# A nanobody against a formylglycine-generating enzyme family protein

The target is a formylglycine-generating enzyme family protein from the Bacteroidota/Chlorobiota group.

Target sequence: MKKLTLFLLTCFFVTNITAQTKPQIEWVNIPGGIFIMGSDTGEVNRHDDEAQLQVTISAFKMSKYEITFEQYNMFCKATGKVKPDDKGWGQGKHPVINVSWDDANAFSEWMGCRLPTEAEWEYACRAGSDTPFNTGDNLTTSQANYDGNYPYNNNVKGKYLKKTLAVGSFAPNAFGLYDMHGNVWEWCSDFYSDYSLDLQTNPKGPSSGKYRVRRGGGWGDSSQACRSAFRDSGDPSGSGTGIGFRIVTNN

Starting nanobody, numbered sequentially along the chain: QVQLQESGGGLVQAGGSLRLSCAASGGTSVRIGRAWFRQAPGKAREFAAGIAWDEDNTDYEDSVKGRFTISRDNAKNTMYLQMNSLKPEDTAVYYCAAKGFSFLTSPHIESHYDYWGKGTQVTVSS

Predicted structure:
Amino acid sequence: MKKLTLFLLTCFFVTNITAQTKPQIEWVNIPGGIFIMGSDTGEVNRHDDEAQLQVTISAFKMSKYEITFEQYNMFCKATGKVKPDDKGWGQGKHPVINVSWDDANAFSEWMGCRLPTEAEWEYACRAGSDTPFNTGDNLTTSQANYDGNYPYNNNVKGKYLKKTLAVGSFAPNAFGLYDMHGNVWEWCSDFYSDYSLDLQTNPKGPSSGKYRVRRGGGWGDSSQACRSAFRDSGDPSGSGTGIGFRIVTNN
Amino acid sequence: QVQLQESGGGLVQAGGSLRLSCAASGGTSVRIGRAWFRQAPGKAREFAAGIAWDEDNTDYEDSVKGRFTISRDNAKNTMYLQMNSLKPEDTAVYYCAAKGFSFLTSPHIESHYDYWGKGTQVTVSS
Repeated sequence: MKKLTLFLLTCFFVTNITAQTKPQIEWVNIPGGIFIMGSDTGEVNRHDDEAQLQVTISAFKMSKYEITFEQYNMFCKATGKVKPDDKGWGQGKHPVINVSWDDANAFSEWMGCRLPTEAEWEYACRAGSDTPFNTGDNLTTSQANYDGNYPYNNNVKGKYLKKTLAVGSFAPNAFGLYDMHGNVWEWCSDFYSDYSLDLQTNPKGPSSGKYRVRRGGGWGDSSQACRSAFRDSGDPSGSGTGIGFRIVTNN
Repeated sequence: QVQLQESGGGLVQAGGSLRLSCAASGGTSVRIGRAWFRQAPGKAREFAAGIAWDEDNTDYEDSVKGRFTISRDNAKNTMYLQMNSLKPEDTAVYYCAAKGFSFLTSPHIESHYDYWGKGTQVTVSS
């Protein structure tokens, strides 16, 4: 009599699945609409690259704040990228600085998001305003972090902090977005180029170029550089202590 | 009111060197961006070299990289362009330009410059 004893060998493979922790983003819903991009010819300190055009923007979501060191450091940890220098101004809720366009784009893609277009950025910044700032005809250092020794249109002088502030230190605009004026310049997706003055819907800029767009002004800039219409650009591999970004996603 | 005066242009043989100077007067800020633009005969004016508010933030047009060096002397309120290994293609009127405000960012955008010199001719013979 042969008893067949069947041994059921159950191997439990314990796999350590570590989900990458993604930073939490506070989103603002930006409504679709039509706006005038650029500045009126009578706007004080207008530059020739700010020609007006009508733009139609589809609804999208924008991060309420500039991306912080706390959020960006999670990307560095997950990917092995070197953490950018904070200049000793603090990490945590300070906007990330010393990031290139390439760095900002890589973070955005890692999030399943993107950088705003230049037109999306200005539309969101204006939040329905046609004035030089979303605060009206002028800006003060109680409303934004910039070099208050250089006020706009003969306004009063203010503070010059010589560093970033934590995001959200001032009142938001009418869409609920913070720090659209000052603190850090913000990378946009577009290559810098003269505007096409034809009517445009969701313009993305030219398909090629040398420099990427930056908007908003930073802590070390005069108030005129913080105007909603003011355009800057830089080498996509370049960075600086006054340069960061925010992100957007489609609805 | 800021006024800019270029000097140091002239005729030079290919492979030679020139040093351009741009003295600023009537303004006060050493924290403003400065640049050299150039206009060859029959061509649009183009960026050549610039230096931002932060002296470590310089930029050069690709055809002049490694040959041209921009610098400034804040005590004299003067900007310089050292031009080495000059080529006939470098023949142009060279303009210095200055921004009228504090600005941390890139020096290459022509429309950001509020003040312009009258230009100095550089001619490079073959």

All structures and outcomes here come from computational predictions of the interface, not from measurements.

## Alanine in place of Ser29 and Ser111

The binder's Ser29, in CDR1, grazes target Tyr150, while Ser111, in CDR3, hydrogen-bonds to target Asp49. With alanine at both positions, computed binding is essentially unchanged, and the starting design remains the parent sequence. Ala29 has no lasting contact, and Ala111 still rests against Asp49, suggesting that the hydrogen bond is dispensable.

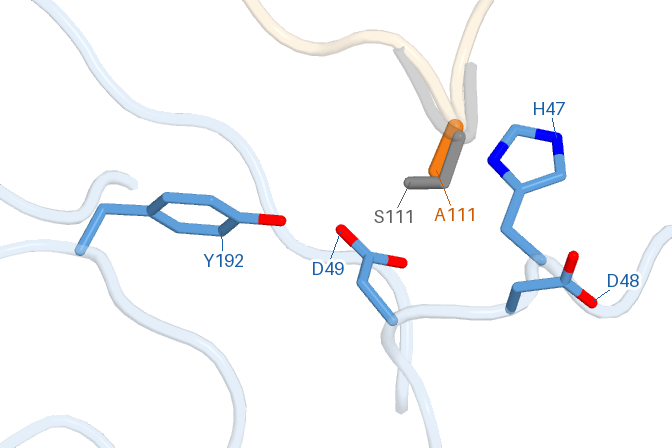
Alanine (orange) in place of Ser111 (gray), with target His47, Asp48, Asp49 and Tyr192 in blue. These views use one predicted model apiece and draw its polar contacts as dashes; only those that persist from model to model count as bonds in the text.

## Tyrosine in place of Leu104, methionine in place of His108

In CDR3, Leu104 lies against target Trp219, Gly220 and Asp221, while His108 touches target Tyr211 and hydrogen-bonds to Ser233. This variant is less likely to bind, by the model, and has no reliable placement on the target. Methionine cannot reproduce histidine's hydrogen bond, and tyrosine adds bulk and polarity, so either could be responsible.

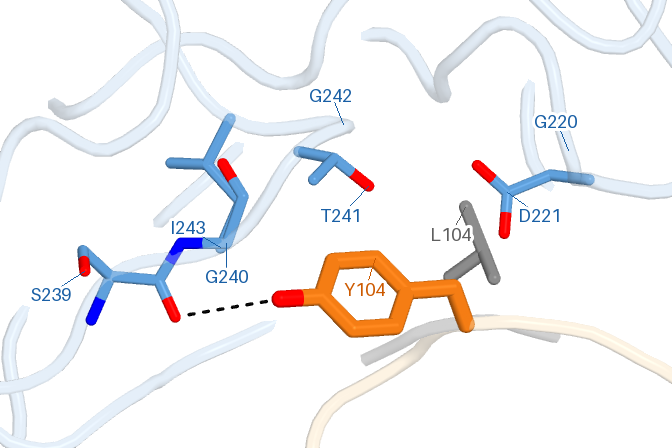
Tyrosine in place of Leu104, near target Gly220, Asp221 and Ser239 through Ile243.

## Valine in place of Phe103, glutamine in place of His112

The binder's Phe103 only brushes target Asp221. His112 sits among target His47, Phe230 and Asp232 and hydrogen-bonds to the backbone of Arg231. Computed binding goes down sharply, leaving the bound arrangement uncertain. Losing the well-packed histidine ring seems the likelier cause, although neither change is tested alone.

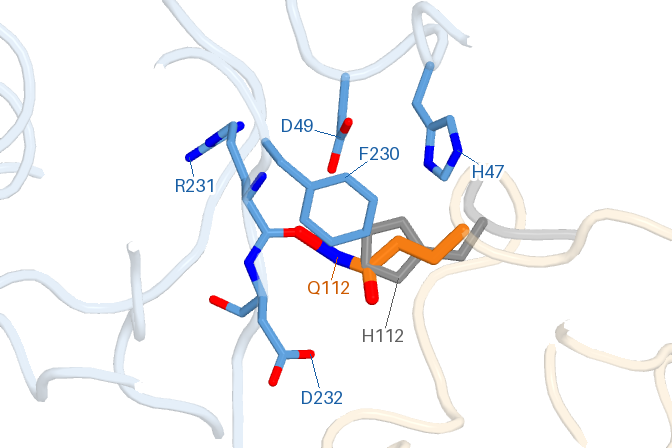
Glutamine in place of His112, with target His47, Phe230, Arg231 and Asp232.

## Isoleucine in place of Thr105, aspartate in place of Ser106

Midway along CDR3, Thr105 contacts target Trp185 and Asp232, and Ser106 hydrogen-bonds to target Arg214 and the Ser233 backbone. The pair is predicted to diminish binding greatly, and no dependable complex emerges. Aspartate may be repelled by target Asp232, and isoleucine may be too large for threonine's space.

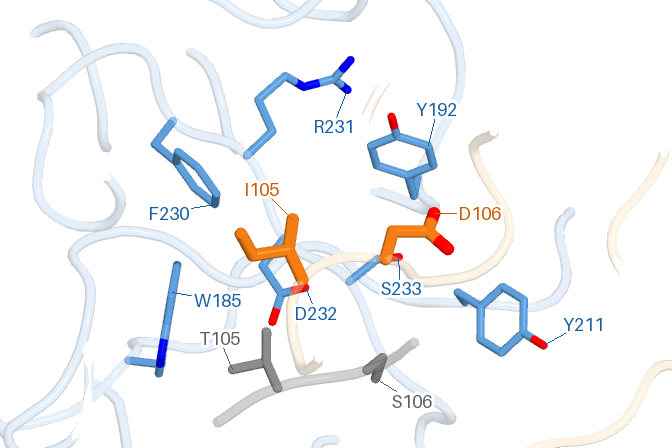
Isoleucine in place of Thr105 and aspartate in place of Ser106, overlaid on the parent's pose near target Trp185, Asp232 and Ser233.

## Alanine in place of Ile109, proline in place of Ser111

The binder's Ile109 leans on target Tyr192, Asp232 and Ser233, and Ser111 bonds to target Asp49. The model finds this variant far less likely to bind and cannot position it with confidence. Alanine removes most of a hydrophobic side chain, while proline restricts the backbone, and either could unsettle the loop.

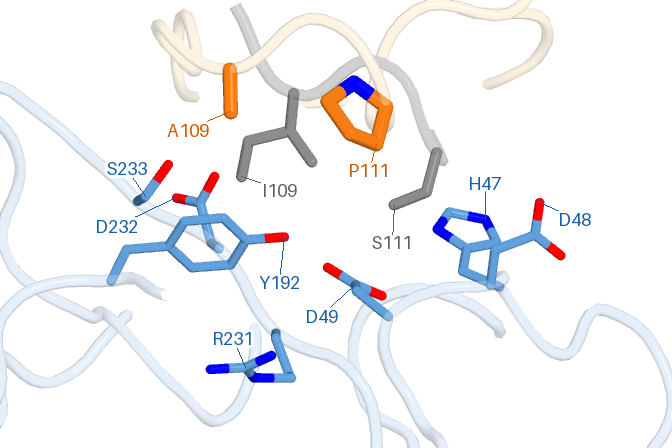
Alanine in place of Ile109 and proline in place of Ser111, with target Asp49, Tyr192, Asp232 and Ser233.

## Glycine in place of Phe103, valine in place of Thr105

The binder's Phe103 has marginal contact with target Asp221, and Thr105 meets target Trp185 and Asp232. The modelled interface improves greatly, and this variant becomes the parent sequence.

Val105 keeps threonine's partners and adds target Phe230, while Gly103 skims target Gly220 through Ser222. Elsewhere, binder Glu61 gains a salt bridge to target Lys210. Glycine may let the loop settle more comfortably, and valine offers the aromatic rings a nonpolar group of threonine's size, but their contributions cannot be separated here.

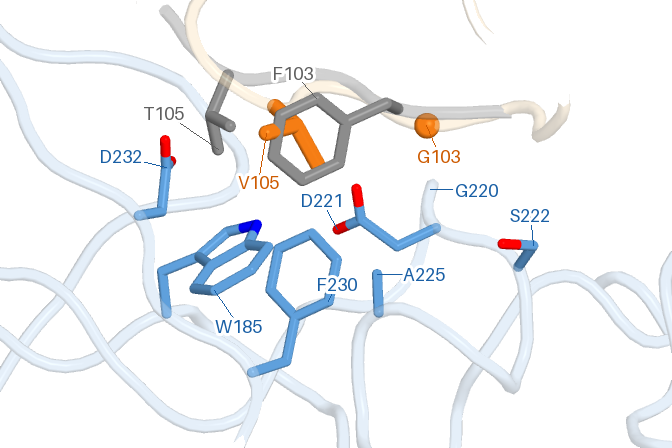
Glycine in place of Phe103 and valine in place of Thr105, with target Trp185, Asp221, Phe230 and Asp232.

## Glutamate in place of Asp59 and Phe101

Asp59, in CDR2, hydrogen-bonds to target Tyr211, and Phe101, in CDR3, nestles against target His47, Gln224 and Phe230. Computed binding goes down. Glu59 has no stable partner, Glu101 only grazes target Tyr150 and Ser222, and binder Asp62 loses its salt bridge to target Lys210. A carboxylate probably substitutes poorly for a ring in this partly aromatic patch, though the lost bond at 59 may also matter.

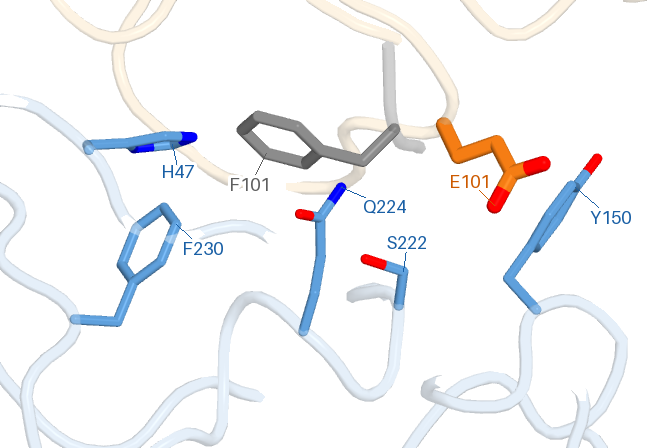
Glutamate in place of Phe101, with target His47, Tyr150, Ser222, Gln224 and Phe230.

## Arginine in place of Ser102, tyrosine in place of Leu104

The binder's Ser102 touches target Tyr150 and bonds through its backbone to Ser222, while Leu104 covers target Trp219 and Gly220. The modelled interface deteriorates. Arg102 preserves serine's contacts, but Tyr104 no longer lies against Gly220, and binder Glu61 loses its salt bridge. Both variants carrying Tyr104 fare worse, which casts suspicion on tyrosine without isolating it.

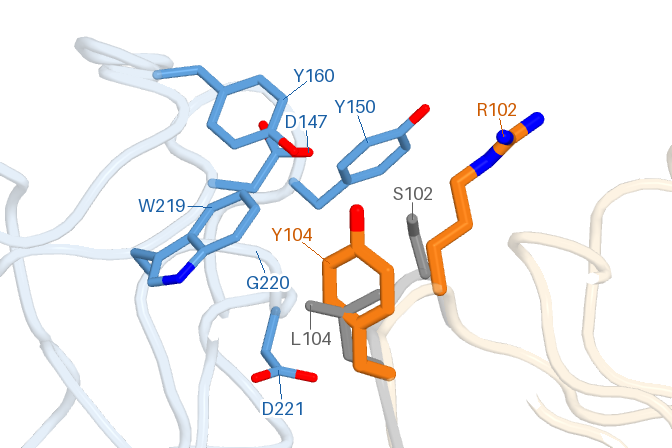
Arginine in place of Ser102 and tyrosine in place of Leu104, with target Tyr150, Trp219, Gly220 and Asp221.

## Leucine in place of Phe101, threonine in place of Ile109

The binder's Phe101 contacts target His47, Gln224 and Phe230, and Ile109 contacts target Tyr192 and Asp232. These changes are predicted to diminish binding severely. With no trustworthy structure to inspect, a reasonable guess is that shrinking both side chains, and making one polar, sacrifices too much packing.

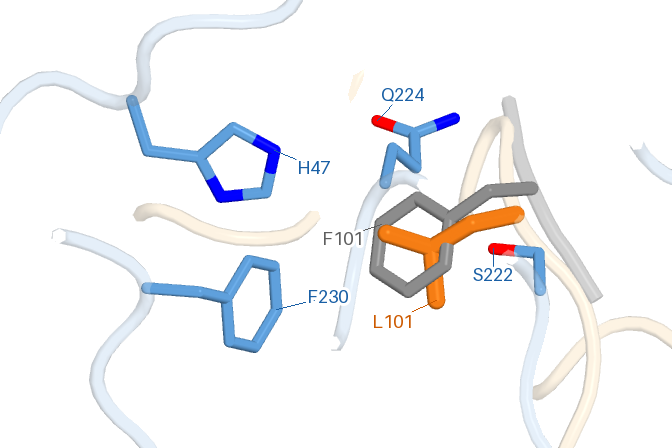
Leucine in place of Phe101, beside target His47, Ser222, Gln224 and Phe230.

## Lysine in place of Val105, serine in place of His108

The binder's Val105 is tucked against target Trp185, Phe230 and Asp232, while His108 engages target Tyr211 and Ser233. Computed binding goes down steeply, and the nanobody's placement becomes unclear. Despite the nearby aspartate, a long, charged lysine may not fit beside the rings, and serine is probably too short to replace histidine.

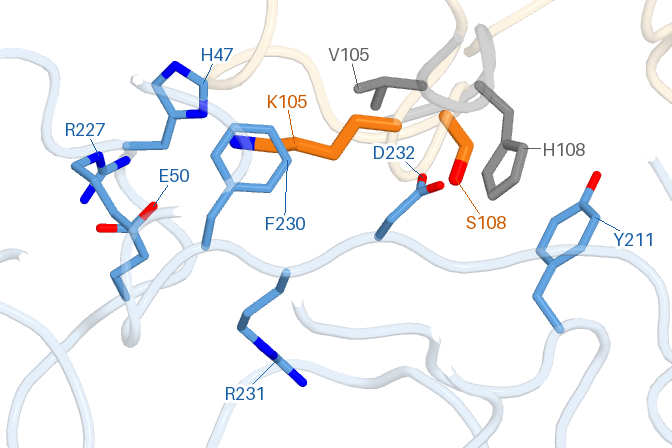
Lysine in place of Val105 and serine in place of His108, overlaid on the parent's pose near target Tyr211, Phe230 and Asp232.

## Glycine in place of Glu55, alanine in place of Ser111

Glu55, in CDR2, makes no persistent contact, and Ser111 now rests against target Asp48 and Asp49. By the model, this variant is more likely to bind, and both changes enter the parent sequence.

Gly55 also lacks a partner, Ala111 keeps only Asp49, and binder Glu61 loses its salt bridge, so the contacts do not explain the gain. Ala111 appeared earlier in a neutral pair, which hints at a role for Gly55, but the background differs.

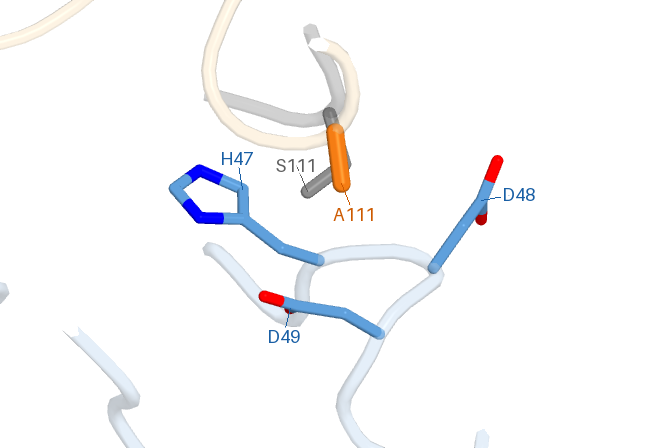
Alanine in place of Ser111, beside target His47, Asp48 and Asp49.

## Phenylalanine in place of Leu104, threonine in place of Val105

In this parent sequence, Leu104 holds only a backbone hydrogen bond to target Asp221, and Val105 contacts target Trp185, Phe230 and Asp232. Computed binding goes up, and both changes are carried forward.

Phe104 keeps the backbone bond and lies against target Trp219 and Gly220, while Thr105 retains valine's partners. Binder His108 and His112 gain packing with target Ser233 and Asp232, respectively. A flat ring without tyrosine's hydroxyl plausibly suits the Trp219 surface, although the restored threonine may contribute too.

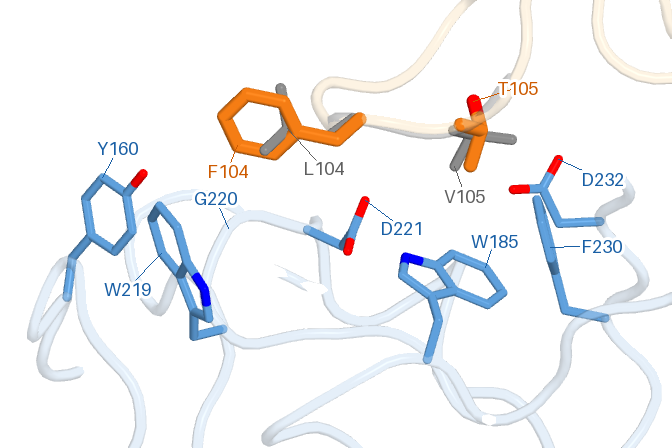
Phenylalanine in place of Leu104 and threonine in place of Val105, with target Trp185, Trp219, Gly220, Phe230 and Asp232.

## Isoleucine in place of Arg31, valine in place of Thr105

Arg31, in CDR1, forms a salt bridge with target Asp147, and Thr105 sits against target Trp185, Phe230 and Asp232. Here the modelled interface deteriorates. Ile31 finds no regular partner, and Val105 trades Asp232 for a backbone bond to target Asp221. Binder Asp59 and Asp62 lose their polar links, although Ile32 and Glu61 gain contacts. Since valine was accommodated at 105 before, losing the arginine's charge pair is the likelier cause.

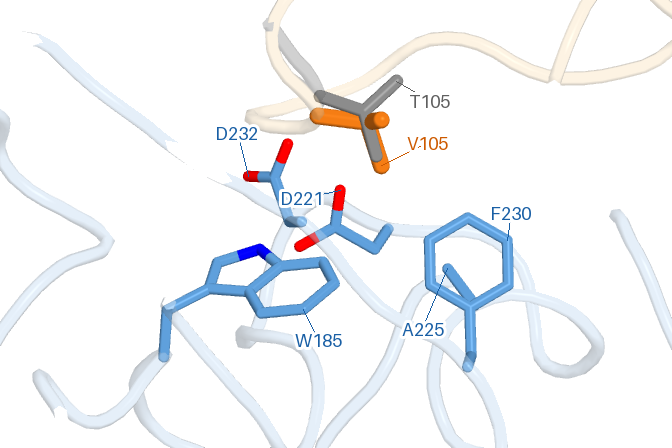
Valine in place of Thr105, with target Trp185, Asp221, Phe230 and Asp232.

## Serine in place of Trp53, lysine in place of Asp114

Trp53, in CDR2, has no consistent contact, and Asp114, in CDR3, just reaches target His47. Computed binding stays about level, so the parent sequence is kept. Neither new residue engages the target, which probably explains why such different chemistry is tolerated.

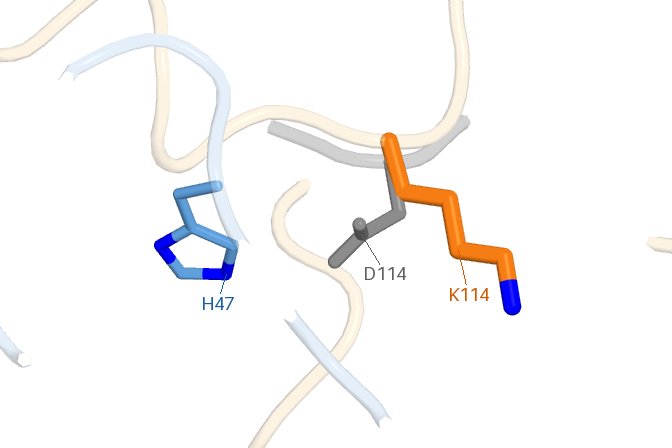
Lysine in place of Asp114, near target His47.

## Serine in place of Gly100, valine in place of Phe101

The binder's Gly100 lightly touches target Gln224, and Phe101 spans target His47, Gln224 and Phe230. The changes are predicted to diminish binding. Ser100 makes the same faint contact, but Val101 reaches only Gln224, and binder Thr105 and His108 lose some packing. Valine appears too short to cover the patch, consistent with the decline in every variant that replaces Phe101.

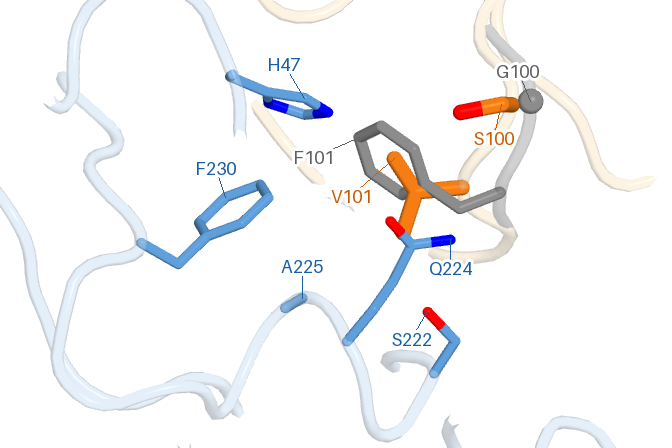
Serine in place of Gly100 and valine in place of Phe101, with target His47, Gln224 and Phe230.

## The resulting design

The best design has glycine in place of Glu55 and Phe103, phenylalanine in place of Leu104, and alanine in place of Ser111, with position 105 back at threonine. By the model, it is far more likely to bind than the starting nanobody, and its interface is predicted with confidence.

Final sequence: QVQLQESGGGLVQAGGSLRLSCAASGGTSVRIGRAWFRQAPGKAREFAAGIAWDGDNTDYEDSVKGRFTISRDNAKNTMYLQMNSLKPEDTAVYYCAAKGFSGFTSPHIEAHYDYWGKGTQVTVSS

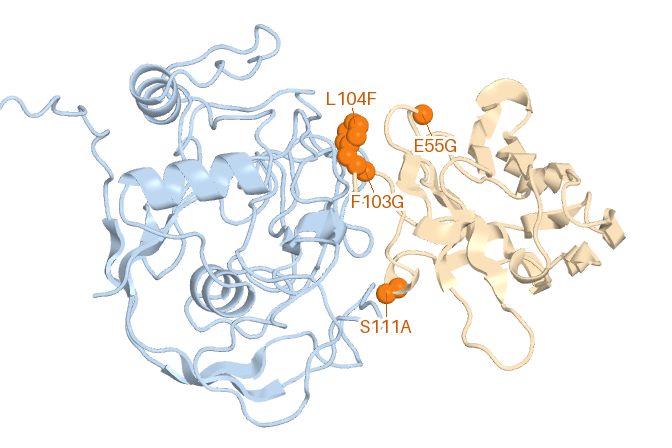
The whole final complex, with the target pale blue, the binder pale orange and the side chains that differ from the start as orange spheres.

## What this target wants from a binder

Because the changes come in pairs, preferences at single positions are inferences. The predictions favor an interface carried by CDR3, with phenylalanine at 101 against target His47, Gln224 and Phe230, and another at 104 against target Trp219 and Gly220. They favor a compact threonine or valine at 105, beside target Trp185, and isoleucine at 109, beside target Tyr192. Binder Ser106, His108 and His112 supply hydrogen bonds to target Arg214, Ser233 and Arg231.

Outside CDR3, the favored design pairs binder Arg31 with target Asp147, Asp59 with target Tyr211, and framework Asp62 with target Lys210. Small residues suit binder positions 55, 103 and 111, while 29, 53 and 114 appear tolerant.

The predictions argue against shrinking the binder's side chains at 101 or 109, replacing either interface histidine, or removing Arg31. They also disfavor variants with tyrosine at 104, larger residues at 105, negative charge at 101 or 106, or proline at 111.